# Side-chain substitutions in a minibinder against a Marinobacter DUF6957 protein

The target was a DUF6957 family protein from Marinobacter, and the binder a 73-residue, three-helix miniprotein. All structures and outcomes here came from computation, and no affinity was measured.

Target sequence: MNADTIVRNWYLVDFTQDGKRLEKRVLWGIVVEDRKGRWIPGDWCCTSLVLEEFEDQLFKTRNSLYQADGEGIRMEAPVETVELLRAGYSPDQWEALASIRSTLNSGSTGDS

Starting binder: PSEAERERRDLARIVELIRRLHARGIDLEKVLLHGLNDPNASEEDRADAAEFRRLFNGLVARKHRALAEEAAQ

Predicted starting complex, target first:
């Protein structure tokens, strides 16, 4: 199979709602090559739903086949994060924000 | 100041802006996606949200450029 698009530095994100997996996933990554002319090398991309996964990190959406090259991250995220992923915020950027807020919620202040 | 010093300064400012906005109940994800559009928001809230959005997106753009350079190797 010949991929339409090759990505690196990629994340496969499985969405959850109320702590349960929704059987919905997307691929986020940095485009190395795109034969369909949607992206130039170096662009970030967030795919539509990944419908099938084949050997060697090959992911199929309704209209495209993506080769994920090299190491990536497989993770879960709340379904609400899909808007951030589609706006170009990678999972690690979103998680950094959540981590900072978690520190604030732990009550680290109060002794002034 | 060095590039590393600027980055540390920008990150420290982002953390402070997150603290200020969070304390006032402002949804940071909505600010990143849409800006602060509440007609009742104070000028201080609007300024803090705009600065947070600008600085955070600057770090995002820097990260994307670094990832793109890495991916090209």
């Amino acid at each position: 199979m010949n991929a339409d698009t090759i990505v690196r530095n990629w994340y496969l994100v499985d969405f959850t709602q109320d702590g349960k997996r929704l059987e919905k996933r997307v691929l986020w990554g940095i485009v190395v090559e795109d034969r369909k002319g949607r992206w130039i090398p170096g662009d970030w991309c967030c795919t539509s739903l990944v419908l099938e996964e084949f050997e060697d990190q090959l992911f199929k959406t309704r209209n495209s086949l993506y080769q994920a090259d090299g190491e990536g991250i497989r993770m879960e995220a709340p379904v609400e994060t899909v808007e951030l992923l589609r706006a170009g915020y990678s999972p690690d950027q979103w998680e950094a924000l959540a981590s900072i807020r978690s520190t604030l919620n732990s009550g680290s202040t109060g002794d002034s | 100041p060095s590039e590393a010093e600027r980055e540390r300064r920008d990150l420290a400012r982002i953390v402070e802006l997150i603290r200020r906005l969070h304390a006032r109940g402002i949804d940071l994800e909505k600010v990143l996606l849409h800006g602060l559009n509440d007609p009742n928001a104070s000028e201080e809230d609007r300024a803090d949200a705009a600065e947070f959005r600008r600085l955070f997106n600057g770090l995002v753009a820097r990260k994307h450029r670094a990832l793109a350079e890495e991916a090209a190797q």

In the starting model, the binder's first two helices lay against a helical face of the target that included Leu84, Leu97, Ile100 and Leu104. The third helix ran past the target's Tyr89 loop to strands bearing Trp28, Ile30 and Trp44.

Each mutant was built on and compared with the best design so far, called the template. Substituted residues are always the binder's, and their contact partners the target's.

## 1. E29K, L67M, E70D

Glu29 formed a salt bridge with the target's Arg101 and touched Leu84 and Leu97. Leu67 contacted Asn9 and Ile30, while Glu70 only grazed Asn9. For predicted binding, the combination was strongly detrimental. No reliable pose emerged. Lysine facing Arg101 could have turned attraction into repulsion, although that substitution was not tested alone.

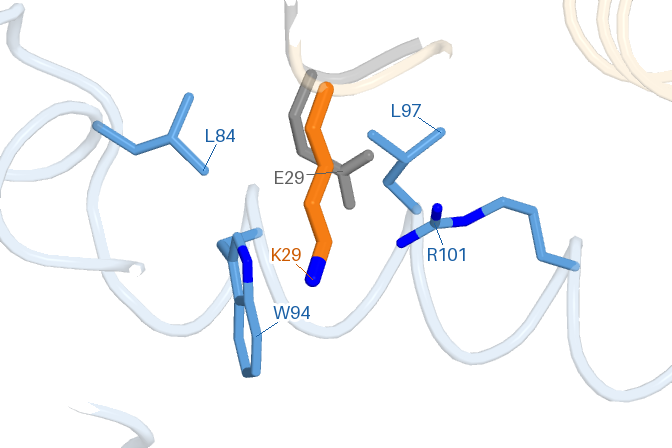
E29K overlaid on the template's pose near Leu84, Leu97 and Arg101, with the old side chain gray, the new one orange and target residues blue. In every panel, a dashed line is a polar contact in that particular model; the text counts only contacts that most of the models share.

## 2. F52W, V60L, A68M

Phe52 rested on the target's Leu97, Val60 on Tyr89 and Gln93, and Ala68 on Gly42. These substitutions yielded a binder predicted to grip much less firmly than the template. It could not be placed with confidence. Every new side chain was larger, so crowding was plausible, but its source was unclear.

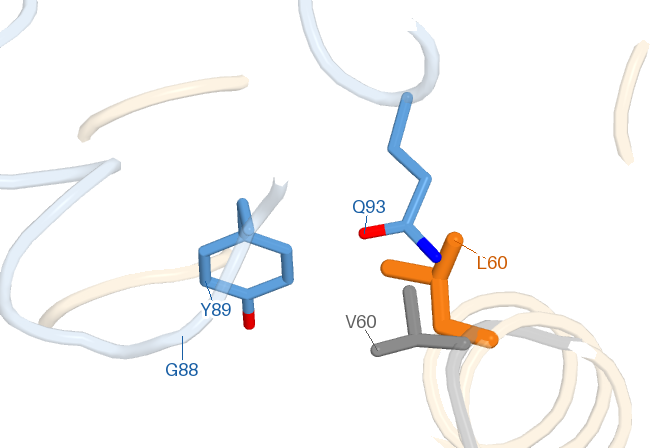
V60L overlaid on the template's pose beside the target's Gly88, Tyr89 and Gln93.

## 3. V60A

This mutant trimmed only Val60, the neighbor of the target's Tyr89 and Gln93. With V60A in the sequence, computed affinity was far lower. The model gave no dependable arrangement. Lost nonpolar contact may have mattered, at least in this sequence background.

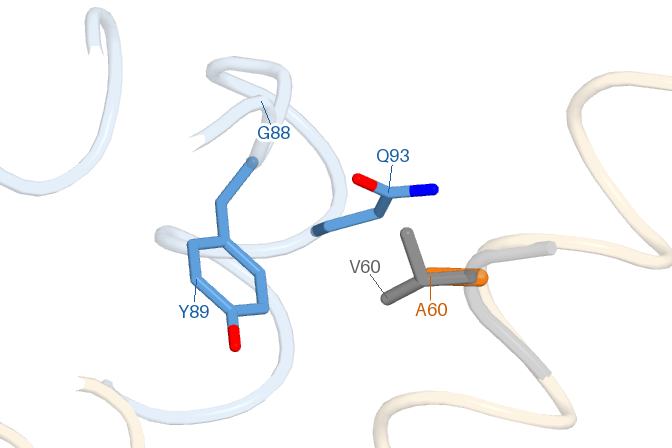
V60A overlaid on the template's pose near the target's Tyr89 and Gln93.

## 4. H64N

His64 lay against the target's Trp28 and Trp44 and hydrogen-bonded to the Gly88 backbone. H64N hurt predicted binding. Asn64 merely brushed Ile30, and the binder's Leu67 and Ala71 lost their backbone hydrogen bonds to Asn9 and Arg8. In this template, removing the ring apparently loosened the end of helix 3.

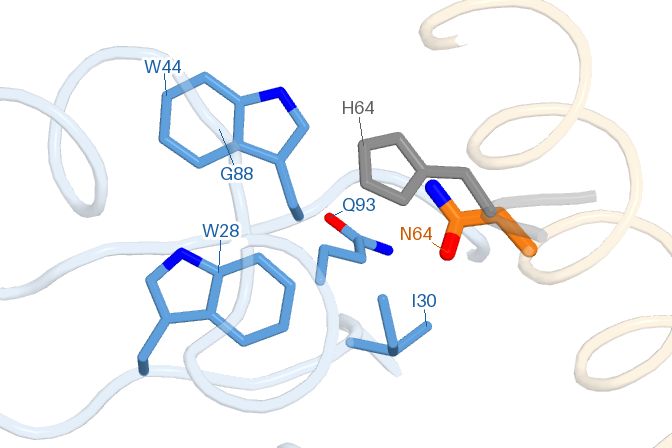
H64N with the target's Trp28, Ile30, Trp44 and Gly88.

## 5. L32N

Leu32, in helix 2, leaned on the target's Tyr89. The prediction for L32N was greatly weakened binding relative to the template. No trustworthy pose was found. A short polar amide was probably a poor replacement for leucine's hydrocarbon beside the aromatic ring.

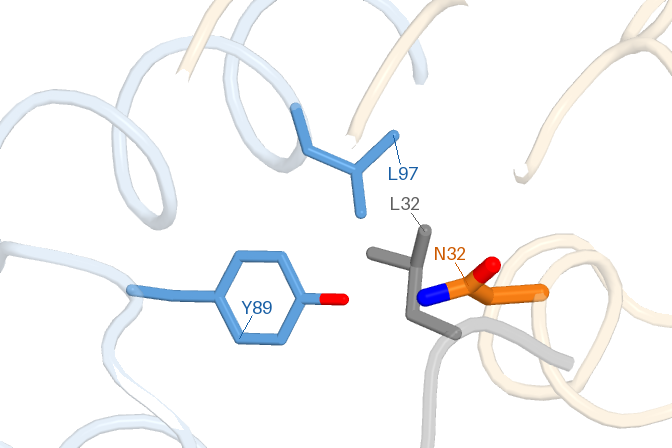
L32N overlaid on the template's pose with the target's Tyr89 and Leu97.

## 6. H22L, V60I, H64R

His22 touched the target's Leu104 and hydrogen-bonded to Asn105. Val60 met Tyr89 and Gln93, and His64 met Trp28, Trp44 and Gly88. As far as modelled binding went, this set was very harmful. The pose was left uncertain. Leucine could not have kept a side-chain hydrogen bond at position 22, but the other substitutions may have mattered as much.

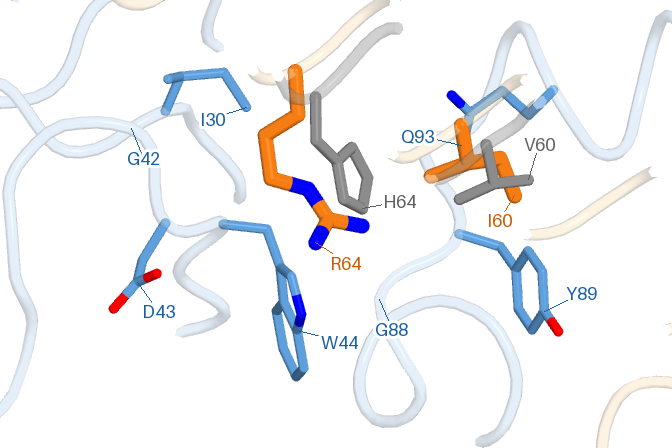
H64R and V60I near the target's Trp44, Gly88, Tyr89 and Gln93.

## 7. I18V

Ile18, in helix 1, contacted the target's Leu97 and Ile100. I18V gave a binder expected to hold the target more firmly, and this mutant became the template. Val18 kept Ile100 but no longer reached Leu97. The contacts did not explain the gain, though one carbon fewer might have let the helices settle more comfortably.

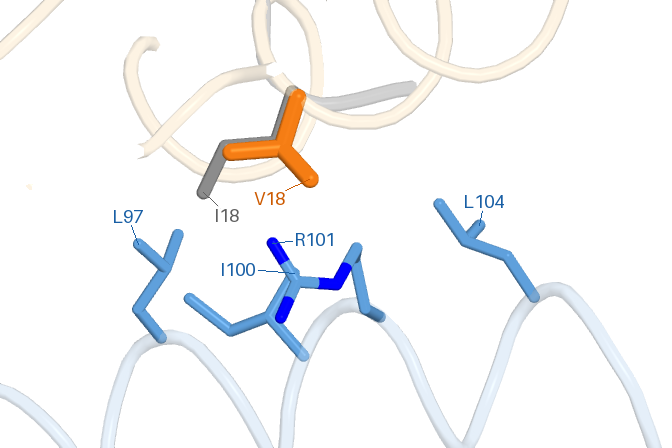
I18V beside the target's Leu97, Ile100 and Leu104.

## 8. V60A, A72L

Val60 still sat against the target's Tyr89 and Gln93, whereas Ala72 had no lasting partner. Once both substitutions were in, predicted affinity was higher, and both were carried forward. Leu72 reached Pro41 and Gly42, and Ala60 retained Tyr89. The binder's His64 moved its hydrogen bond from the backbone of Gly88 to that of Gly42.

V60A had fared badly in mutant 3, so its effect evidently depended on context. The new leucine contact may have compensated, but Val18 was now present too.

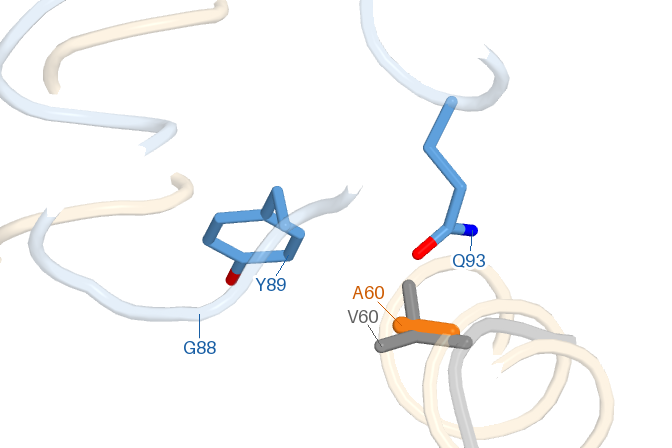
V60A beside the target's Gly88, Tyr89 and Gln93.

## 9. A68P

Ala68 sat close against the target's Gly42. A68P badly hurt computed binding. The binder shifted, bringing Pro68 to Arg86, and its Ala60, Lys63 and His64 lost contacts with Tyr89, Asp92 and Gly42, respectively. Proline lacks the backbone NH needed for helical hydrogen bonding and probably distorted helix 3.

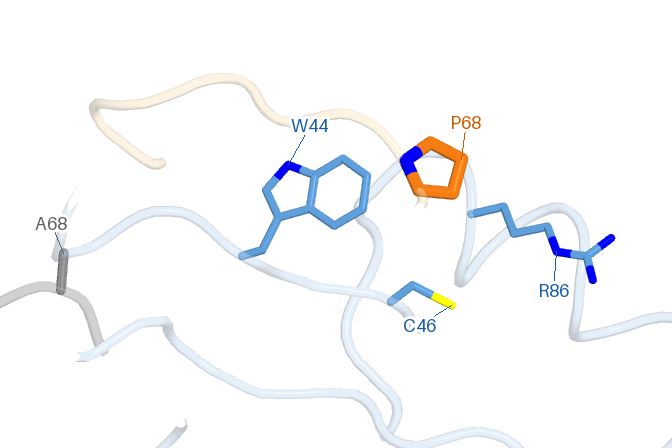
A68P near the target's Trp44, Cys46 and Arg86, with the old binder overlaid on the new pose.

## 10. F52V

Phe52 reached from helix 3 to the target's Leu97. With F52V, binding was predicted to weaken relative to the template. Val52 made no persistent target contact. The binder's Leu32 also drew away from Leu84 and Tyr89, and its Asn57 packed less against Tyr89, suggesting that the ring had supported neighboring parts of the interface.

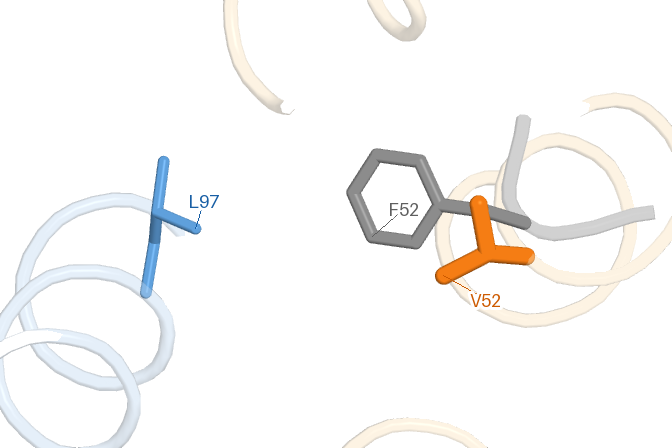
F52V and the target's Leu97.

## 11. L33A, F56Y, L67V

Leu33 covered the target's Glu83 and Leu84. Phe56 lay among Tyr89, Gln93 and Leu97, and Leu67 against Asn9, Trp28 and Ile30. In terms of predicted binding, the trio was severely detrimental. The binder adopted a different pose, with Ala33 out of steady contact, Tyr56 skimming Ile100 and Leu104, and the Val67 backbone hydrogen-bonded to Trp39. Shrinking two leucines while adding a hydroxyl may have undermined the original hydrophobic fit.

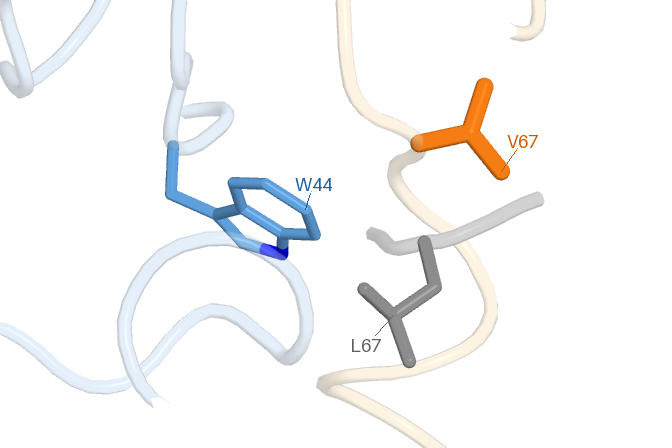
L67V near the target's Trp44, with the old binder overlaid on the new pose.

## 12. E29Y, K63E, H64N

Glu29 touched the target's Leu84 and paired with Arg101, Lys63 formed a salt bridge with Asp92, and His64 hydrogen-bonded to the Gly42 backbone. The resulting binder was modelled to grip more firmly, and it became the template.

Tyr29 nestled among Glu80, Thr81, Leu84, Trp94 and Leu97, hydrogen-bonding to Trp94. Glu63, Asn64 and the Ala60 backbone all hydrogen-bonded to the target's Gln93, and Asn64 also bonded to the Gly88 backbone. Broader packing and this polar network plausibly outweighed the lost salt bridges. No single substitution could be credited, and H64N alone had been unfavorable in the starting design.

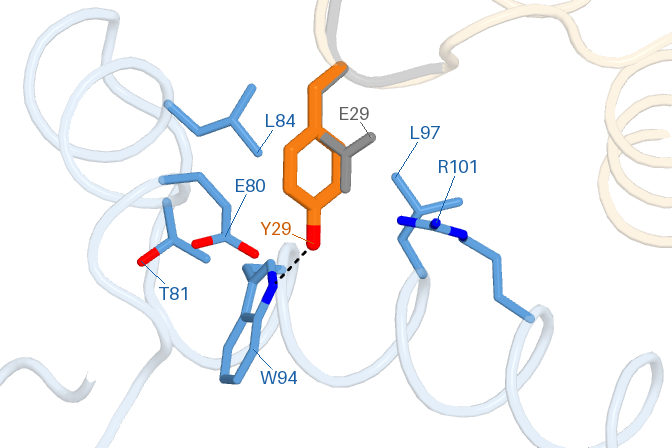
E29Y among the target's Glu80, Thr81, Leu84, Trp94, Leu97 and Arg101.

## 13. F52M, L67I

Phe52 contacted the target's Leu97, and Leu67 met Asn9, Trp28 and Ile30. With this pair installed, expected affinity was lower. Met52 had no stable partner, while Ile67 kept Trp28, Ile30 and the backbone hydrogen bond to Asn9. The binder's Leu32 gained Leu97, but Ala60 lost Tyr89. As in mutant 10, losing the phenyl ring was a plausible cause, though here it was not isolated.

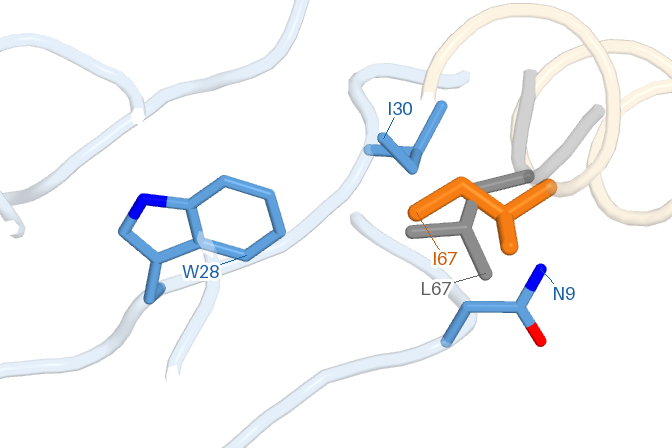
L67I with the target's Asn9, Trp28 and Ile30.

## 14. L33I, N57H

Leu33 rested on the target's Glu83 and Leu84, and Asn57 both touched and hydrogen-bonded to Tyr89. The pair hurt modelled binding. Ile33 kept the same partners, but His57 scarcely reached Tyr89. The missing hydrogen bond was the visible loss, although isoleucine's poorer fit to helices could also have contributed.

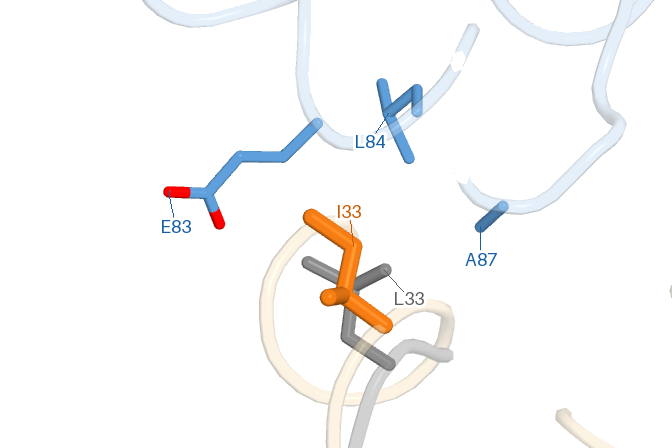
L33I beside the target's Glu83, Leu84 and Ala87.

## 15. L32M, E63S

Leu32 touched the target's Leu84 and Tyr89, with a backbone hydrogen bond to the latter, and Glu63 hydrogen-bonded to Gln93. The computed verdict was weaker binding than the template's. Met32 preserved its predecessor's contacts and added Leu97, and Ser63 still bonded to Gln93. The contacts therefore offered no explanation.

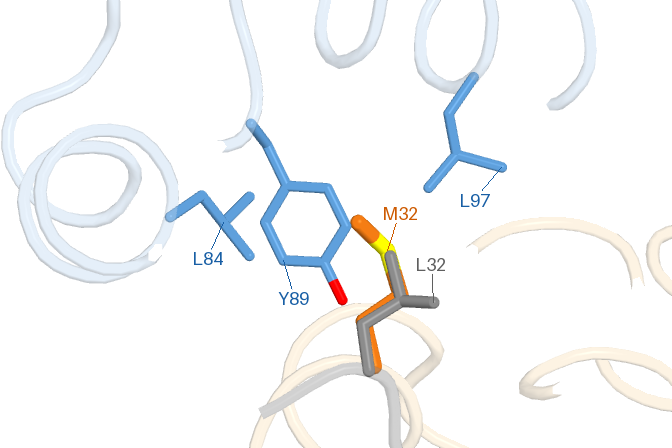
L32M with the target's Leu84, Tyr89 and Leu97.

## 16. L33I, E63D

Leu33 lay on the target's Glu83 and Leu84, and Glu63 extended to Gln93. For predicted binding, these substitutions were detrimental. Ile33 again held its partners, while Asp63 lost the hydrogen bond and only brushed Gln93. Length alone was a doubtful explanation, since serine had made that bond. L33I, shared with mutant 14, remained a suspect.

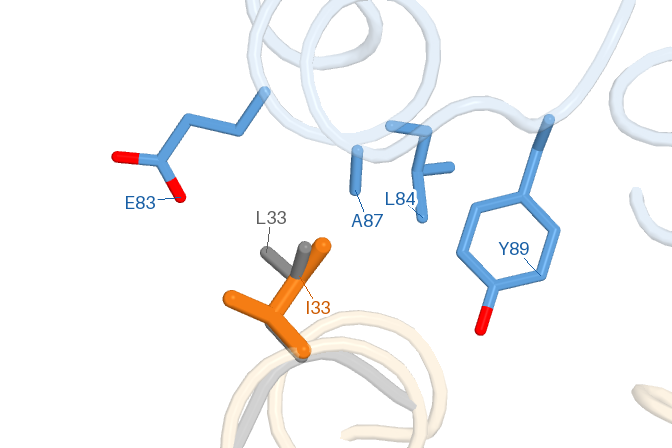
L33I near the target's Glu83, Leu84, Ala87 and Tyr89.

## 17. L32H, L67A

Leu32 contacted the target's Leu84 and Tyr89, and Leu67 contacted Asn9, Trp28 and Ile30. This mutant was predicted to grip far less firmly than the template. No credible complex was obtained. A more polar residue at 32, echoing L32N, and a truncated one at 67 probably weakened separate hydrophobic patches together.

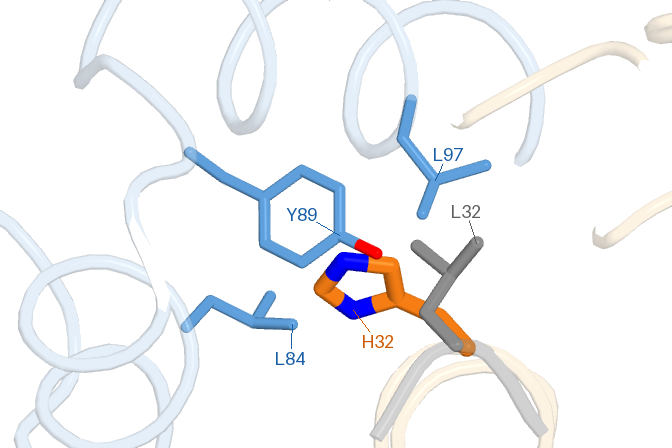
L32H overlaid on the template's pose with the target's Leu84, Tyr89 and Leu97.

## The final design and what the target wants

Mutant 12 was the best overall, carrying I18V, E29Y, V60A, K63E, H64N and A72L. Its interface was modelled with confidence, and its predicted binding was far better than the starting design's.

Final binder: PSEAERERRDLARIVELVRRLHARGIDLYKVLLHGLNDPNASEEDRADAAEFRRLFNGLAARENRALAEEALQ

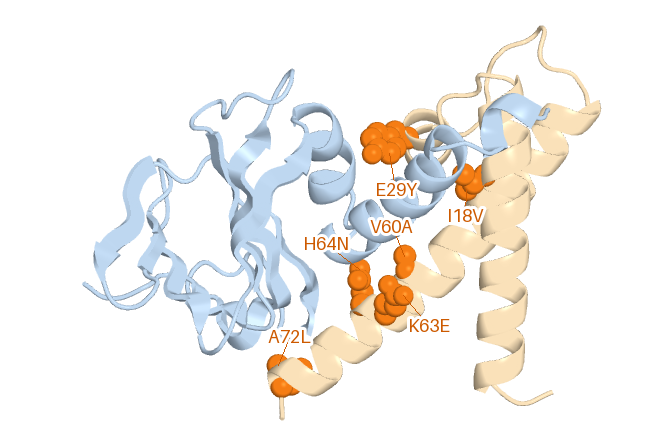
The final complex, with the target pale blue, the binder pale orange and side chains that differ from the start as orange spheres.

The predictions favored hydrophobic cover for the target's Leu84, Tyr89 and Leu97, supplied by the binder's Leu32, Leu33, Phe52 and Phe56. Single substitutions gave the clearest support for leucine at 32, phenylalanine at 52, and valine over isoleucine at 18, beside the target's Ile100.

Evidence from grouped substitutions favored tyrosine at 29 against the target's Trp94, and hydrogen-bonding side chains at 57, 63 and 64 facing Tyr89, Gln93 and Gly88. It also favored leucines at 67 and 72, on the target's Trp28 and Ile30 and its Pro41 and Gly42, respectively. Ala60 and Asn64 were favorable only in combination with other changes.

The predictions argued against polar residues at binder position 32, removal of the ring at 52, and proline in place of the small Ala68. Lysine opposite the target's Arg101 and bulkier residues at binder position 60 also looked risky, though neither was tested alone.